Designing a minibinder against a bacterial PIN domain-containing protein

The target was a PIN domain-containing protein from bacteria.

Target sequence: MRDVRELFVDTNVLIYATNELSVWYPSATKSLQTARQLGIDLILSPQILREYLAAATRLSISGSGLSVPKILENFHTFQAEFRLVEDNRLVLKTLGDLLEKISVSGKQIHDANLVATMLTHGIRHLLTHNTGDFTRFSAFITVLPLEVIENEP

Starting sequence of the 80-residue minibinder: SKKKKKRIIKRYRKAIMKAFLKLKKEGLSNEKARKKFVKALKKARKKFIKDLKKELGISESTAKELAEAIEEQMGVGPLQ

Computed backbone of the complex, before any changes:
């Protein structure tokens, strides 16, 4: 952990950290707080923010999840508190290069684009609860589960 | 009605949390405990879908989508 300067944060971590009813709410909130206490720069992209909006609004229409105003409040808070990196032509080039090396299809393209964004911006560490989704990218990035950050002395 | 839907969803969330806390007490890596959790989750999901269909006339496909959304936001999908 002492070598980690920048930590890219996956969508599921944001969902859990803003939903008290998530079974991972304590772990997600502690992981983000611990990373900040260690001076780690927390990073997002436009893709992560769009994925947050898509996931969070699935329940708001039914009247049982967070309200749209609260979801938007969280959305703006993420932009104020995290560093937002660009999703640009360099990311697209990196994505293409990555797909030449790694077999990826369908919805897995979104995970590949997340990794391409990280590589374009020189970010090597990803915080996610869904570590299995990123196993194929282990040659390029280090995937950190909530438990590793949360328990850091 | 929206009130009935909220009550049914709240019961489902409560059932999920109860099952998860039992799993956590026994240990997240305990294979017997994980199997019990998966079984409890499946039972709770069936009741949730049945209640939505019976009390609100919601289609089975719509009820399954809502169950999946709740499970996703609660973070229990990976434990299945």
């Amino acid at each position: 952990m002492r070598d980690v300067r920048e930590l890219f944060v996956d969508t599921n971590v944001l969902i859990y950290a803003t939903n008290e009813l998530s079974v991972w709410y304590p772990s997600a909130t502690k992981s983000l707080q611990t990373a900040r206490q260690l001076g780690i720069d927390l990073i997002l992209s436009p893709q992560i923010l769009r994925e947050y909006l898509a996931a969070a609004t699935r329940l708001s229409i039914s009247g049982s999840g967070l309200s749209v105003p609260k979801i938007l409040e969280n959305f703006h808070t993420f932009q104020a508190e995290f560093r937002l990196v660009e999703d640009n032509r360099l990311v697209l080039k990196t994505l293409g290069d990555l797909l030449e090396k790694i077999s990826v299809s369908g919805k897995q393209i979104h995970d590949a684009n997340l990794v391409a964004t990280m590589l374009t911006h020189g970010i090597r560490h990803l915080l996610t609860h869904n570590t299995g989704d990123f196993t194929r990218f282990s040659a390029f990035i280090t995937v950190l589960p909530l438990e590793v950050i949360e328990n850091e002395p | 009605s929206k009130k009935k839907k909220k009550r049914i969803i709240k019961r489902y969330r409560k059932a999920i949390m109860k099952a998860f806390l039992k799993l956590k007490k026994e240990g997240l890596s305990n294979e017997k405990a994980r199997k019990k959790f998966v079984k409890a989750l499946k039972k709770a999901r069936k009741k949730f879908i049945k209640d939505l269909k019976k009390e609100l006339g919601i289609s089975e496909s719509t009820a399954k989508e809502l169950a999946e959304a709740i499970e996703e936001q609660m973070g229990v999908g990976p434990l299945q």

All structures and effects on binding described here came from a computational model's assessment of the interface, and none was measured.

The first variant, Ala69Pro/Leu79Met, was predicted to bind more weakly than the starting design, which remained the baseline. In the binder's third helix, Ala69 had rested against target Arg58 and Leu59, whereas proline met target Ser62. In the following loop, Met79 lost the contact that leucine had made with target Trp24. Binder Gln73 also lost its hydrogen bond to the backbone of target Ala55. Proline cannot donate a backbone hydrogen bond, so it may have distorted the helix.

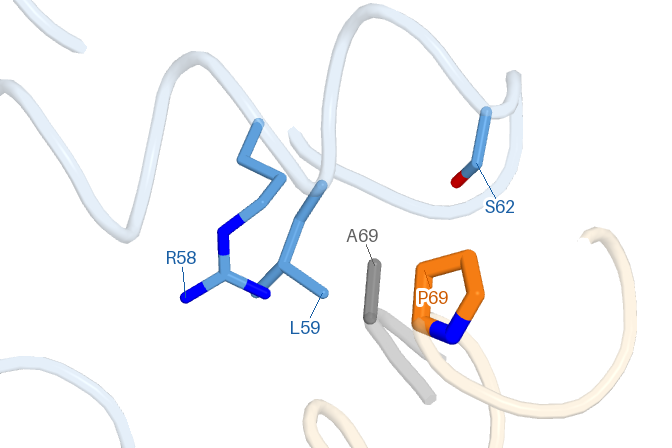
Ala69Pro, with the old side chain in gray, the new one in orange, and target Arg58, Leu59 and Ser62 in blue. Here and below, any dashes link polar atoms that lie close in one sampled model; only those that persist from model to model count as bonds in the text.

Glu65Tyr/Met74Lys greatly reduced predicted binding, and the model could not place the binder reliably. Glu65 had only grazed target Arg58, but the backbone of Met74, at the end of the third helix, had formed hydrogen bonds with target Ser22 and Val23. Lysine has the same backbone groups, although its charged side chain may have been hard to accommodate there.

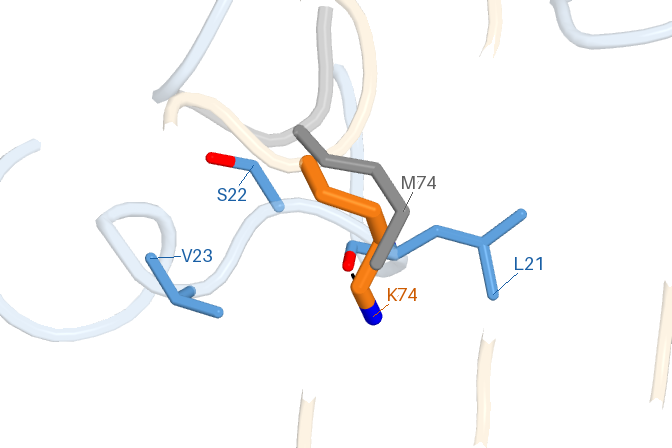
Met74Lys beside target Leu21, Ser22 and Val23.

With Phe20Met/Val76Leu, predicted affinity decreased sharply. Phe20, in the binder's first helix, had packed against target Val23 and Trp24, and the binder's loop residue Val76 had also touched Val23. No dependable complex emerged, even though both replacements were hydrophobic, suggesting that shape mattered at this patch.

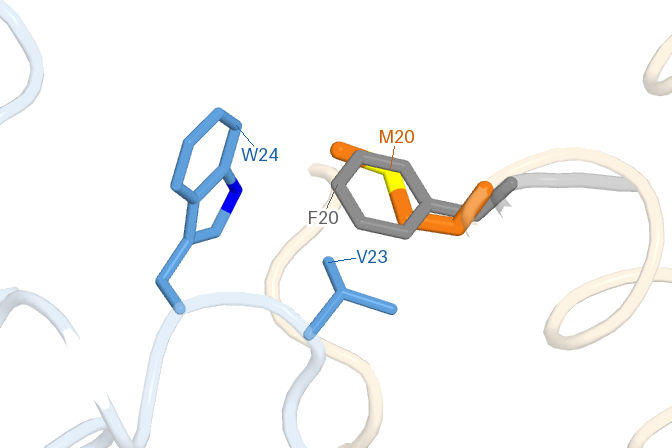
Phe20Met with target Val23 and Trp24.

Phe20Met/Leu66Met was also predicted to bind far more weakly, again without a well-defined placement. Binder Leu66 had made only marginal contact with target Leu59 and Ser62. The shared Phe20Met was the likelier cause in both variants, perhaps because a flexible chain could not replace a flat ring, but it was never tested alone.

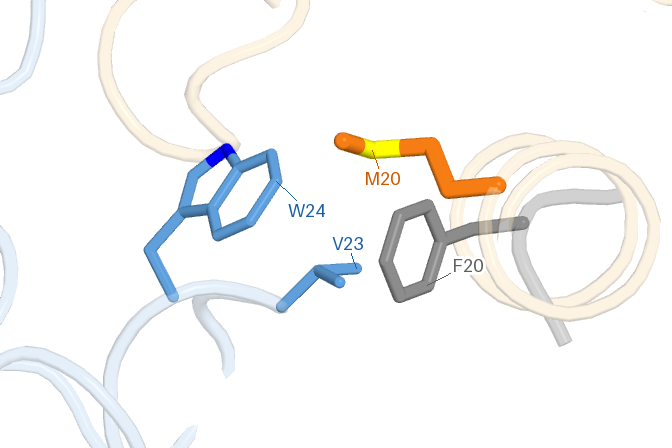
Target Val23 and Trp24 around the Phe20Met substitution.

Ile9Thr/Met17Val, both in the first helix, reduced predicted binding. Thr9 still touched target Ser64, as isoleucine had, but the shorter Val17 no longer reached target Val23. New contacts with target Ser62 and Asn19 appeared elsewhere, while binder Leu28 left target Trp24 and binder Gln73 lost its bond to target Ala55. The gains apparently did not offset the losses.

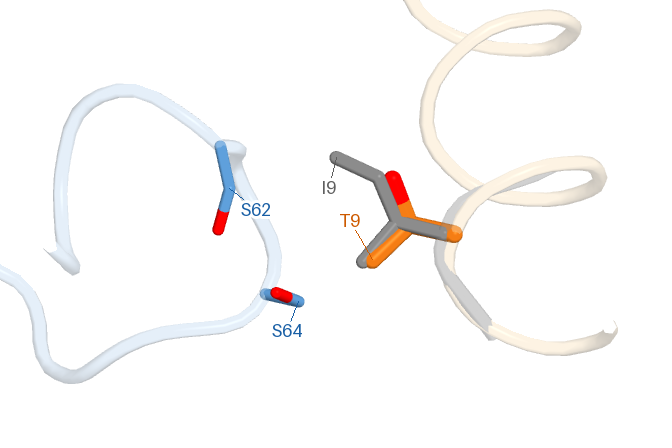
Ile9Thr near target Ser62 and Ser64.

For Glu68Gln/Gly75Pro, predicted affinity fell steeply, and the bound arrangement became uncertain. Glu68 had scarcely touched target Arg58, whereas Gly75, just beyond the third helix, had hydrogen-bonded through its backbone to target Trp24. Proline restricts the backbone and removes its amide hydrogen, either of which could have disrupted that arrangement.

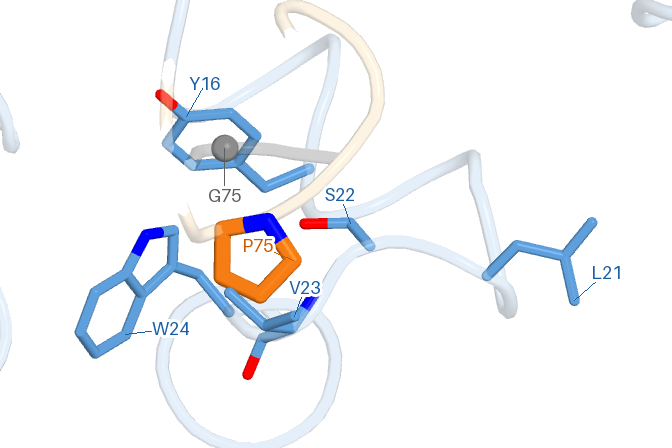
Gly75Pro laid onto the earlier design's pose, with target Tyr16, Ser22, Val23 and Trp24.

Met17Arg/Gly77Ala improved predicted binding and became the baseline. Where Met17 had leaned on target Val23, Arg17 made a hydrogen bond to the backbone of target Leu21. Arginine's long side chain ends in donors well suited to a backbone carbonyl. Binder position 77 had no persistent contact before or after, so the new bond was the more visible explanation, although alanine could have influenced the loop's shape.

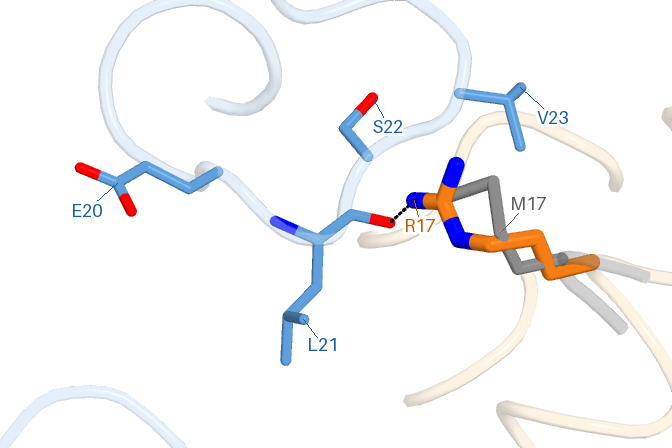
Met17Arg alongside target Glu20, Leu21, Ser22 and Val23.

Added to that baseline, Ala69Leu/Ile70Val increased predicted affinity and was carried forward. The substituted residues' own contacts did not explain this: Leu69 only brushed target Arg58 and Leu59, where alanine had packed, and Val70 lost isoleucine's contact with Leu59. The third helix may have settled differently, since binder Glu72 now touched target Leu59 and the backbone of binder Gln73 bonded to target Asn19. In the first helix, Arg13 exchanged its bond to the backbone of target Ser64 for one to the side chain, while Lys5 and Ile9 lost their contacts.

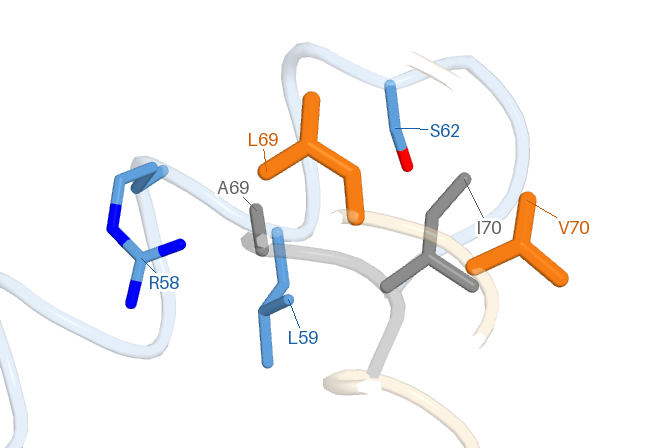
Ala69Leu and Ile70Val with target Arg58, Leu59 and Ser62.

Arg17Gln/Glu72Tyr was predicted to bind much more weakly. The shorter Gln17 did not keep the hydrogen bond to target Leu21. Tyr72 still lay against target Leu59 but, being neutral, could not reproduce glutamate's salt bridge with target Arg58. Both polar interactions disappeared together, so their separate costs remained unknown.

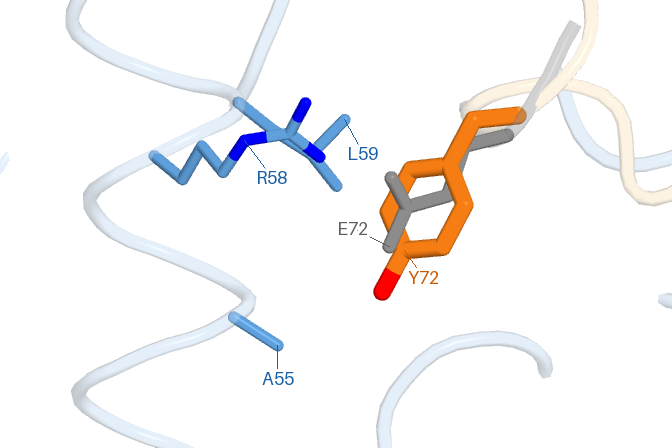
Glu72Tyr beside target Ala55, Arg58 and Leu59.

Phe20Tyr/Leu21Asn/Glu65Asp/Pro78Gly was predicted to bind more tightly, and all four substitutions entered the baseline. Tyr20 kept an aromatic ring against target Val23, though it no longer packed against Trp24. Binder positions 21 and 65 had no lasting target contact in either form, and Gly78 gave up proline's faint contact with target Tyr16 and Asn130. Elsewhere, binder Lys5 gained packing and a hydrogen bond with target Ser62. That may have helped, but no single substitution could be credited.

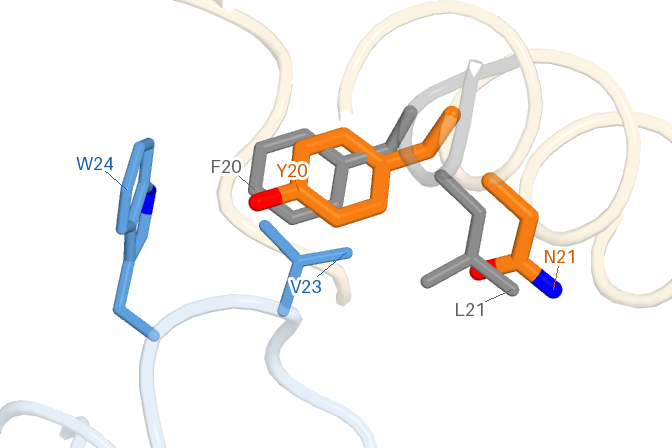
Binder substitutions Phe20Tyr and Leu21Asn with target Val23 and Trp24.

Predicted binding was greatly reduced by Tyr20His/Met74Ile, which left no trustworthy bound structure. Both original residues had engaged target Val23, Tyr20 through packing and Met74 through a hydrogen bond between backbones. Histidine offers a smaller, more polar ring, and isoleucine branches close to the backbone, so either might have spoiled the fit.

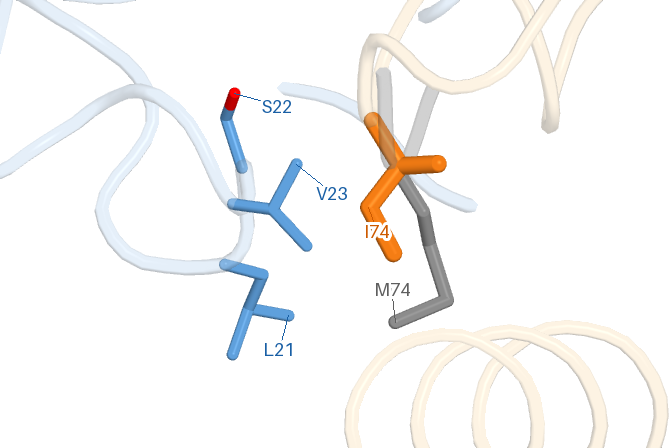
Met74Ile next to target Leu21, Ser22 and Val23.

Arg17Phe/Leu28Met/Leu69Val/Gln73Tyr brought a large decrease in predicted affinity, and the binder's position was unresolved. In the baseline, binder Leu28 touched target Trp24 and binder Leu69 had come to rest on target Ile61. Gln73 lay against target Leu21 and Ile61 and hydrogen-bonded to the backbone of target Leu59. A bulky tyrosine may not have fitted there, and Phe17 had no side-chain donor to replace arginine's.

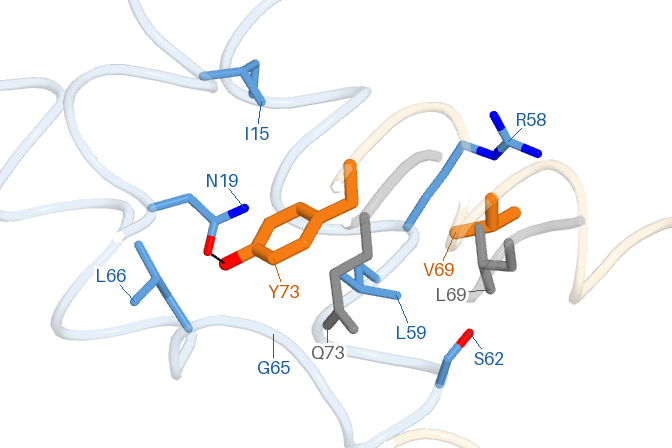
Gln73Tyr and Leu69Val among target Ile15, Asn19, Arg58, Leu59 and Ser62.

Leu69Tyr/Val70Gly/Glu72Gln/Gly75Glu was predicted to bind far more weakly, with no convincing placement on the target. The variant removed the charge that paired with target Arg58, and replaced both the leucine on target Ile61 and the glycine bonded to target Trp24. Val70 had hardly touched the target, but glycine there could have loosened the helix. Any of these might have contributed.

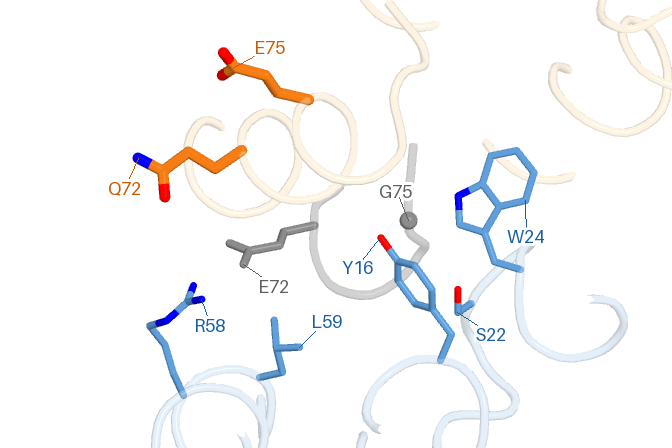
Gly75Glu and Glu72Gln laid onto the earlier design's pose, with target Tyr16, Ser22, Trp24, Arg58 and Leu59.

With Arg17Leu/Tyr20Phe/Val70Ile/Gln73Glu, predicted binding dropped sharply. Leu17 lost the bond to target Leu21, Phe20 regained target Trp24, and Ile70 merely skimmed target Ser64. Glu73 formed hydrogen bonds with target Asn19, Ser64 and Gly65, but lost glutamine's bond to the Leu59 backbone. Binder Lys5 and Leu69 also parted from target Ser62 and Ile61, respectively. New hydrogen bonds were therefore no assurance of a better prediction.

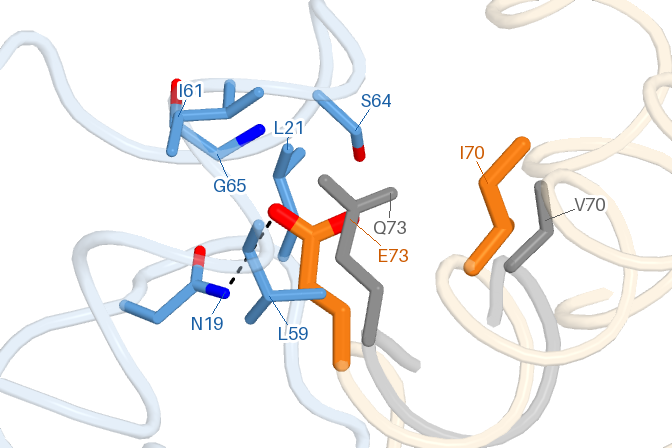
Gln73Glu and Val70Ile with target Asn19, Leu21, Leu59, Ile61, Ser64 and Gly65.

Leu69Met/Gly75Glu strongly decreased predicted affinity. Met69 left target Ile61 and only grazed Gly63 and Ser64. Glu75 kept the backbone bond to target Trp24, added packing with target Tyr16 and Ser22, and bonded to target Asn19. However, the binder shifted: its Lys24 reached target Ser27 and Glu150, while its Lys5 and Arg13 lost their bonds to target Ser62 and Ser64. Making room for a side chain at position 75 may have drawn the binder away from that target loop, though Met69 could also have contributed.

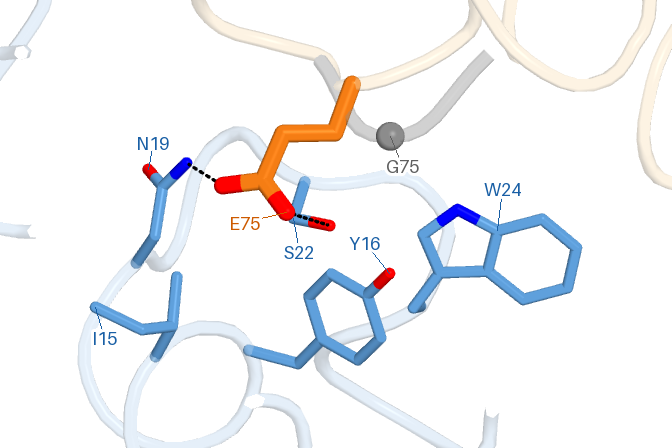
Gly75Glu among target Ile15, Tyr16, Asn19, Ser22 and Trp24.

Much weaker binding was predicted for Leu28Val/Gln73Glu. The shorter Val28 no longer reached target Trp24, although binder Tyr20 now did. Glu73 again bonded to target Ser64 and lost the bond to the Leu59 backbone, and binder Lys5 and Leu69 again lost their contacts. Glutamine's amide can donate a hydrogen bond to a backbone carbonyl, whereas charged glutamate cannot, which could explain the pattern shared by both Glu73 variants.

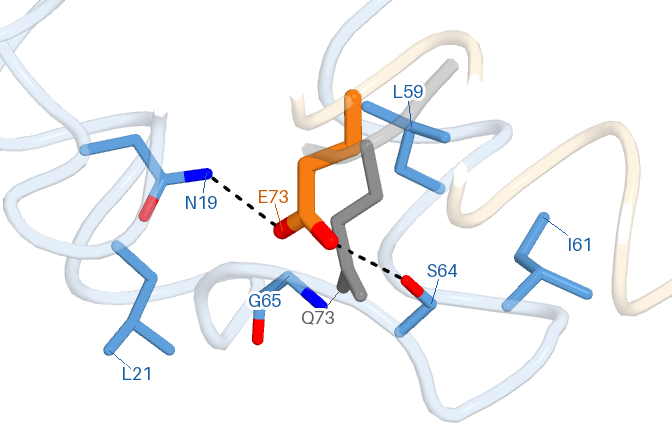
Gln73Glu near target Asn19, Leu21, Leu59, Ile61 and Ser64.

Arg17Leu/Tyr20Phe/Glu26Lys/Leu69Glu greatly reduced predicted binding. Leu17 could not keep the bond to target Leu21, and Glu69 abandoned target Ile61, a hydrophobic partner poorly suited to a carboxylate. The binder's bonds to target Ser62 and Ser64 also disappeared. Phe20 recovered contact with target Trp24, evidently without compensating, and binder position 26 made no consistent contact before or after.

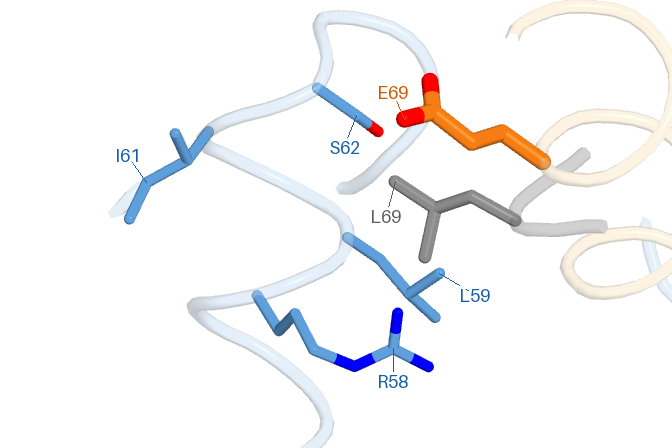
Leu69Glu beside target Arg58, Leu59, Ile61 and Ser62.

For Arg17His/Tyr20Met/Met74Phe/Gly75Met, predicted affinity was far lower, and the model settled on no reliable complex. The original residues had all engaged one short target segment: Arg17 at Leu21, Tyr20 and Met74 at Val23, and Gly75 at Trp24. Extra bulk at binder positions 74 and 75 may have obstructed the close approach of the backbones, but the effects could not be separated.

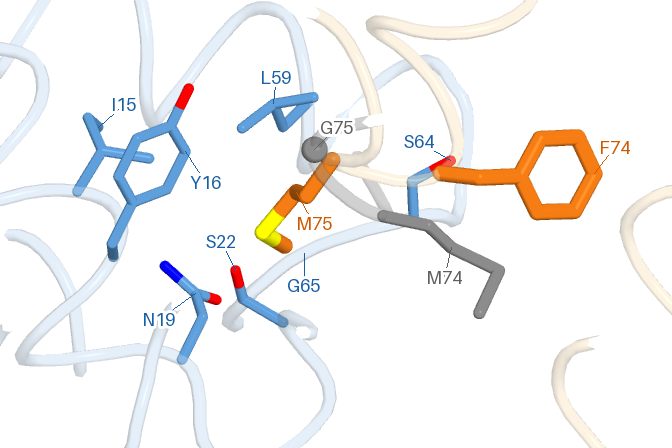
Gly75Met and Met74Phe with target Ile15, Tyr16, Asn19, Ser22 and Leu59.

Leu69Glu/Gln73His was predicted to bind much more weakly, and its placement was uncertain too. It put a charge where leucine had met target Ile61, and a rigid ring where glutamine had reached the backbone of target Leu59. Histidine can donate hydrogen bonds, but perhaps not with the geometry needed here.

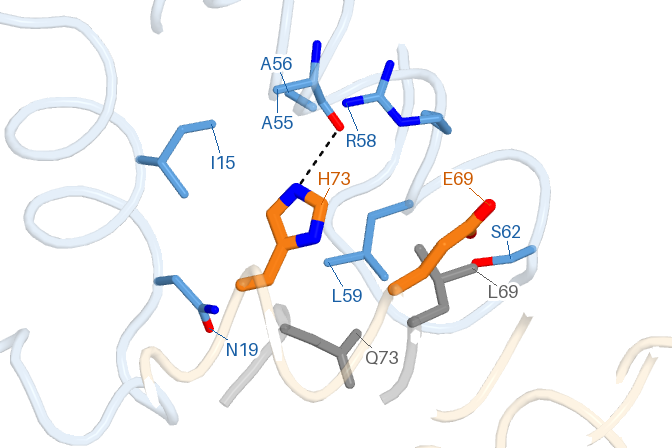
Gln73His and Leu69Glu among target Asn19, Ala55, Arg58, Leu59 and Ser62.

The best design overall was the baseline carrying Met17Arg/Phe20Tyr/Leu21Asn/Glu65Asp/Ala69Leu/Ile70Val/Gly77Ala/Pro78Gly. It was predicted to bind far more tightly than the starting design, and its interface was modelled with confidence.

Final sequence: SKKKKKRIIKRYRKAIRKAYNKLKKEGLSNEKARKKFVKALKKARKKFIKDLKKELGISESTAKDLAELVEEQMGVAGLQ

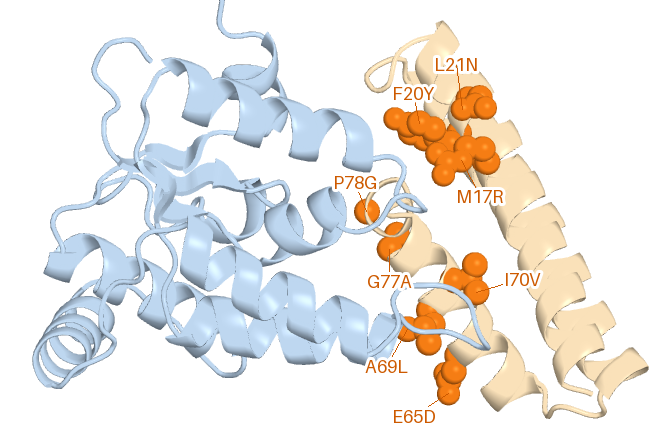
The whole final complex, with the target in pale blue, the binder in pale orange and the side chains that differ from the start as orange spheres.

The predictions favored a binder that held two target segments at once, although substitutions always came in groups, so each positional preference was an inference. Along target Asn19 to Trp24, they favored a long donor, binder Arg17, for the backbone of target Leu21, and an aromatic ring, binder Tyr20 or Phe20, against target Val23. Hydrophobic binder residues completed this patch, with Val76 on target Val23 and Leu28 and Leu79 on target Trp24. Binder Met74 and Gly75 supplied backbone hydrogen bonds, apparently best served by an unbranched hydrophobic side chain followed by none at all.

Along target Arg58 to Ser64, the predictions favored the binder's acidic Glu72 opposite Arg58, its hydrophobic Leu69 against Ile61, the neutral amide of its Gln73 at the Leu59 backbone, and its donors Lys5 and Arg13 at Ser62 and Ser64. They disfavored variants with proline or glutamate at binder position 69, methionine or histidine at 20, or any tested replacement of Arg17 or of Glu72 through Gly75. Above all, they favored preserving these interactions over adding new contacts at their expense.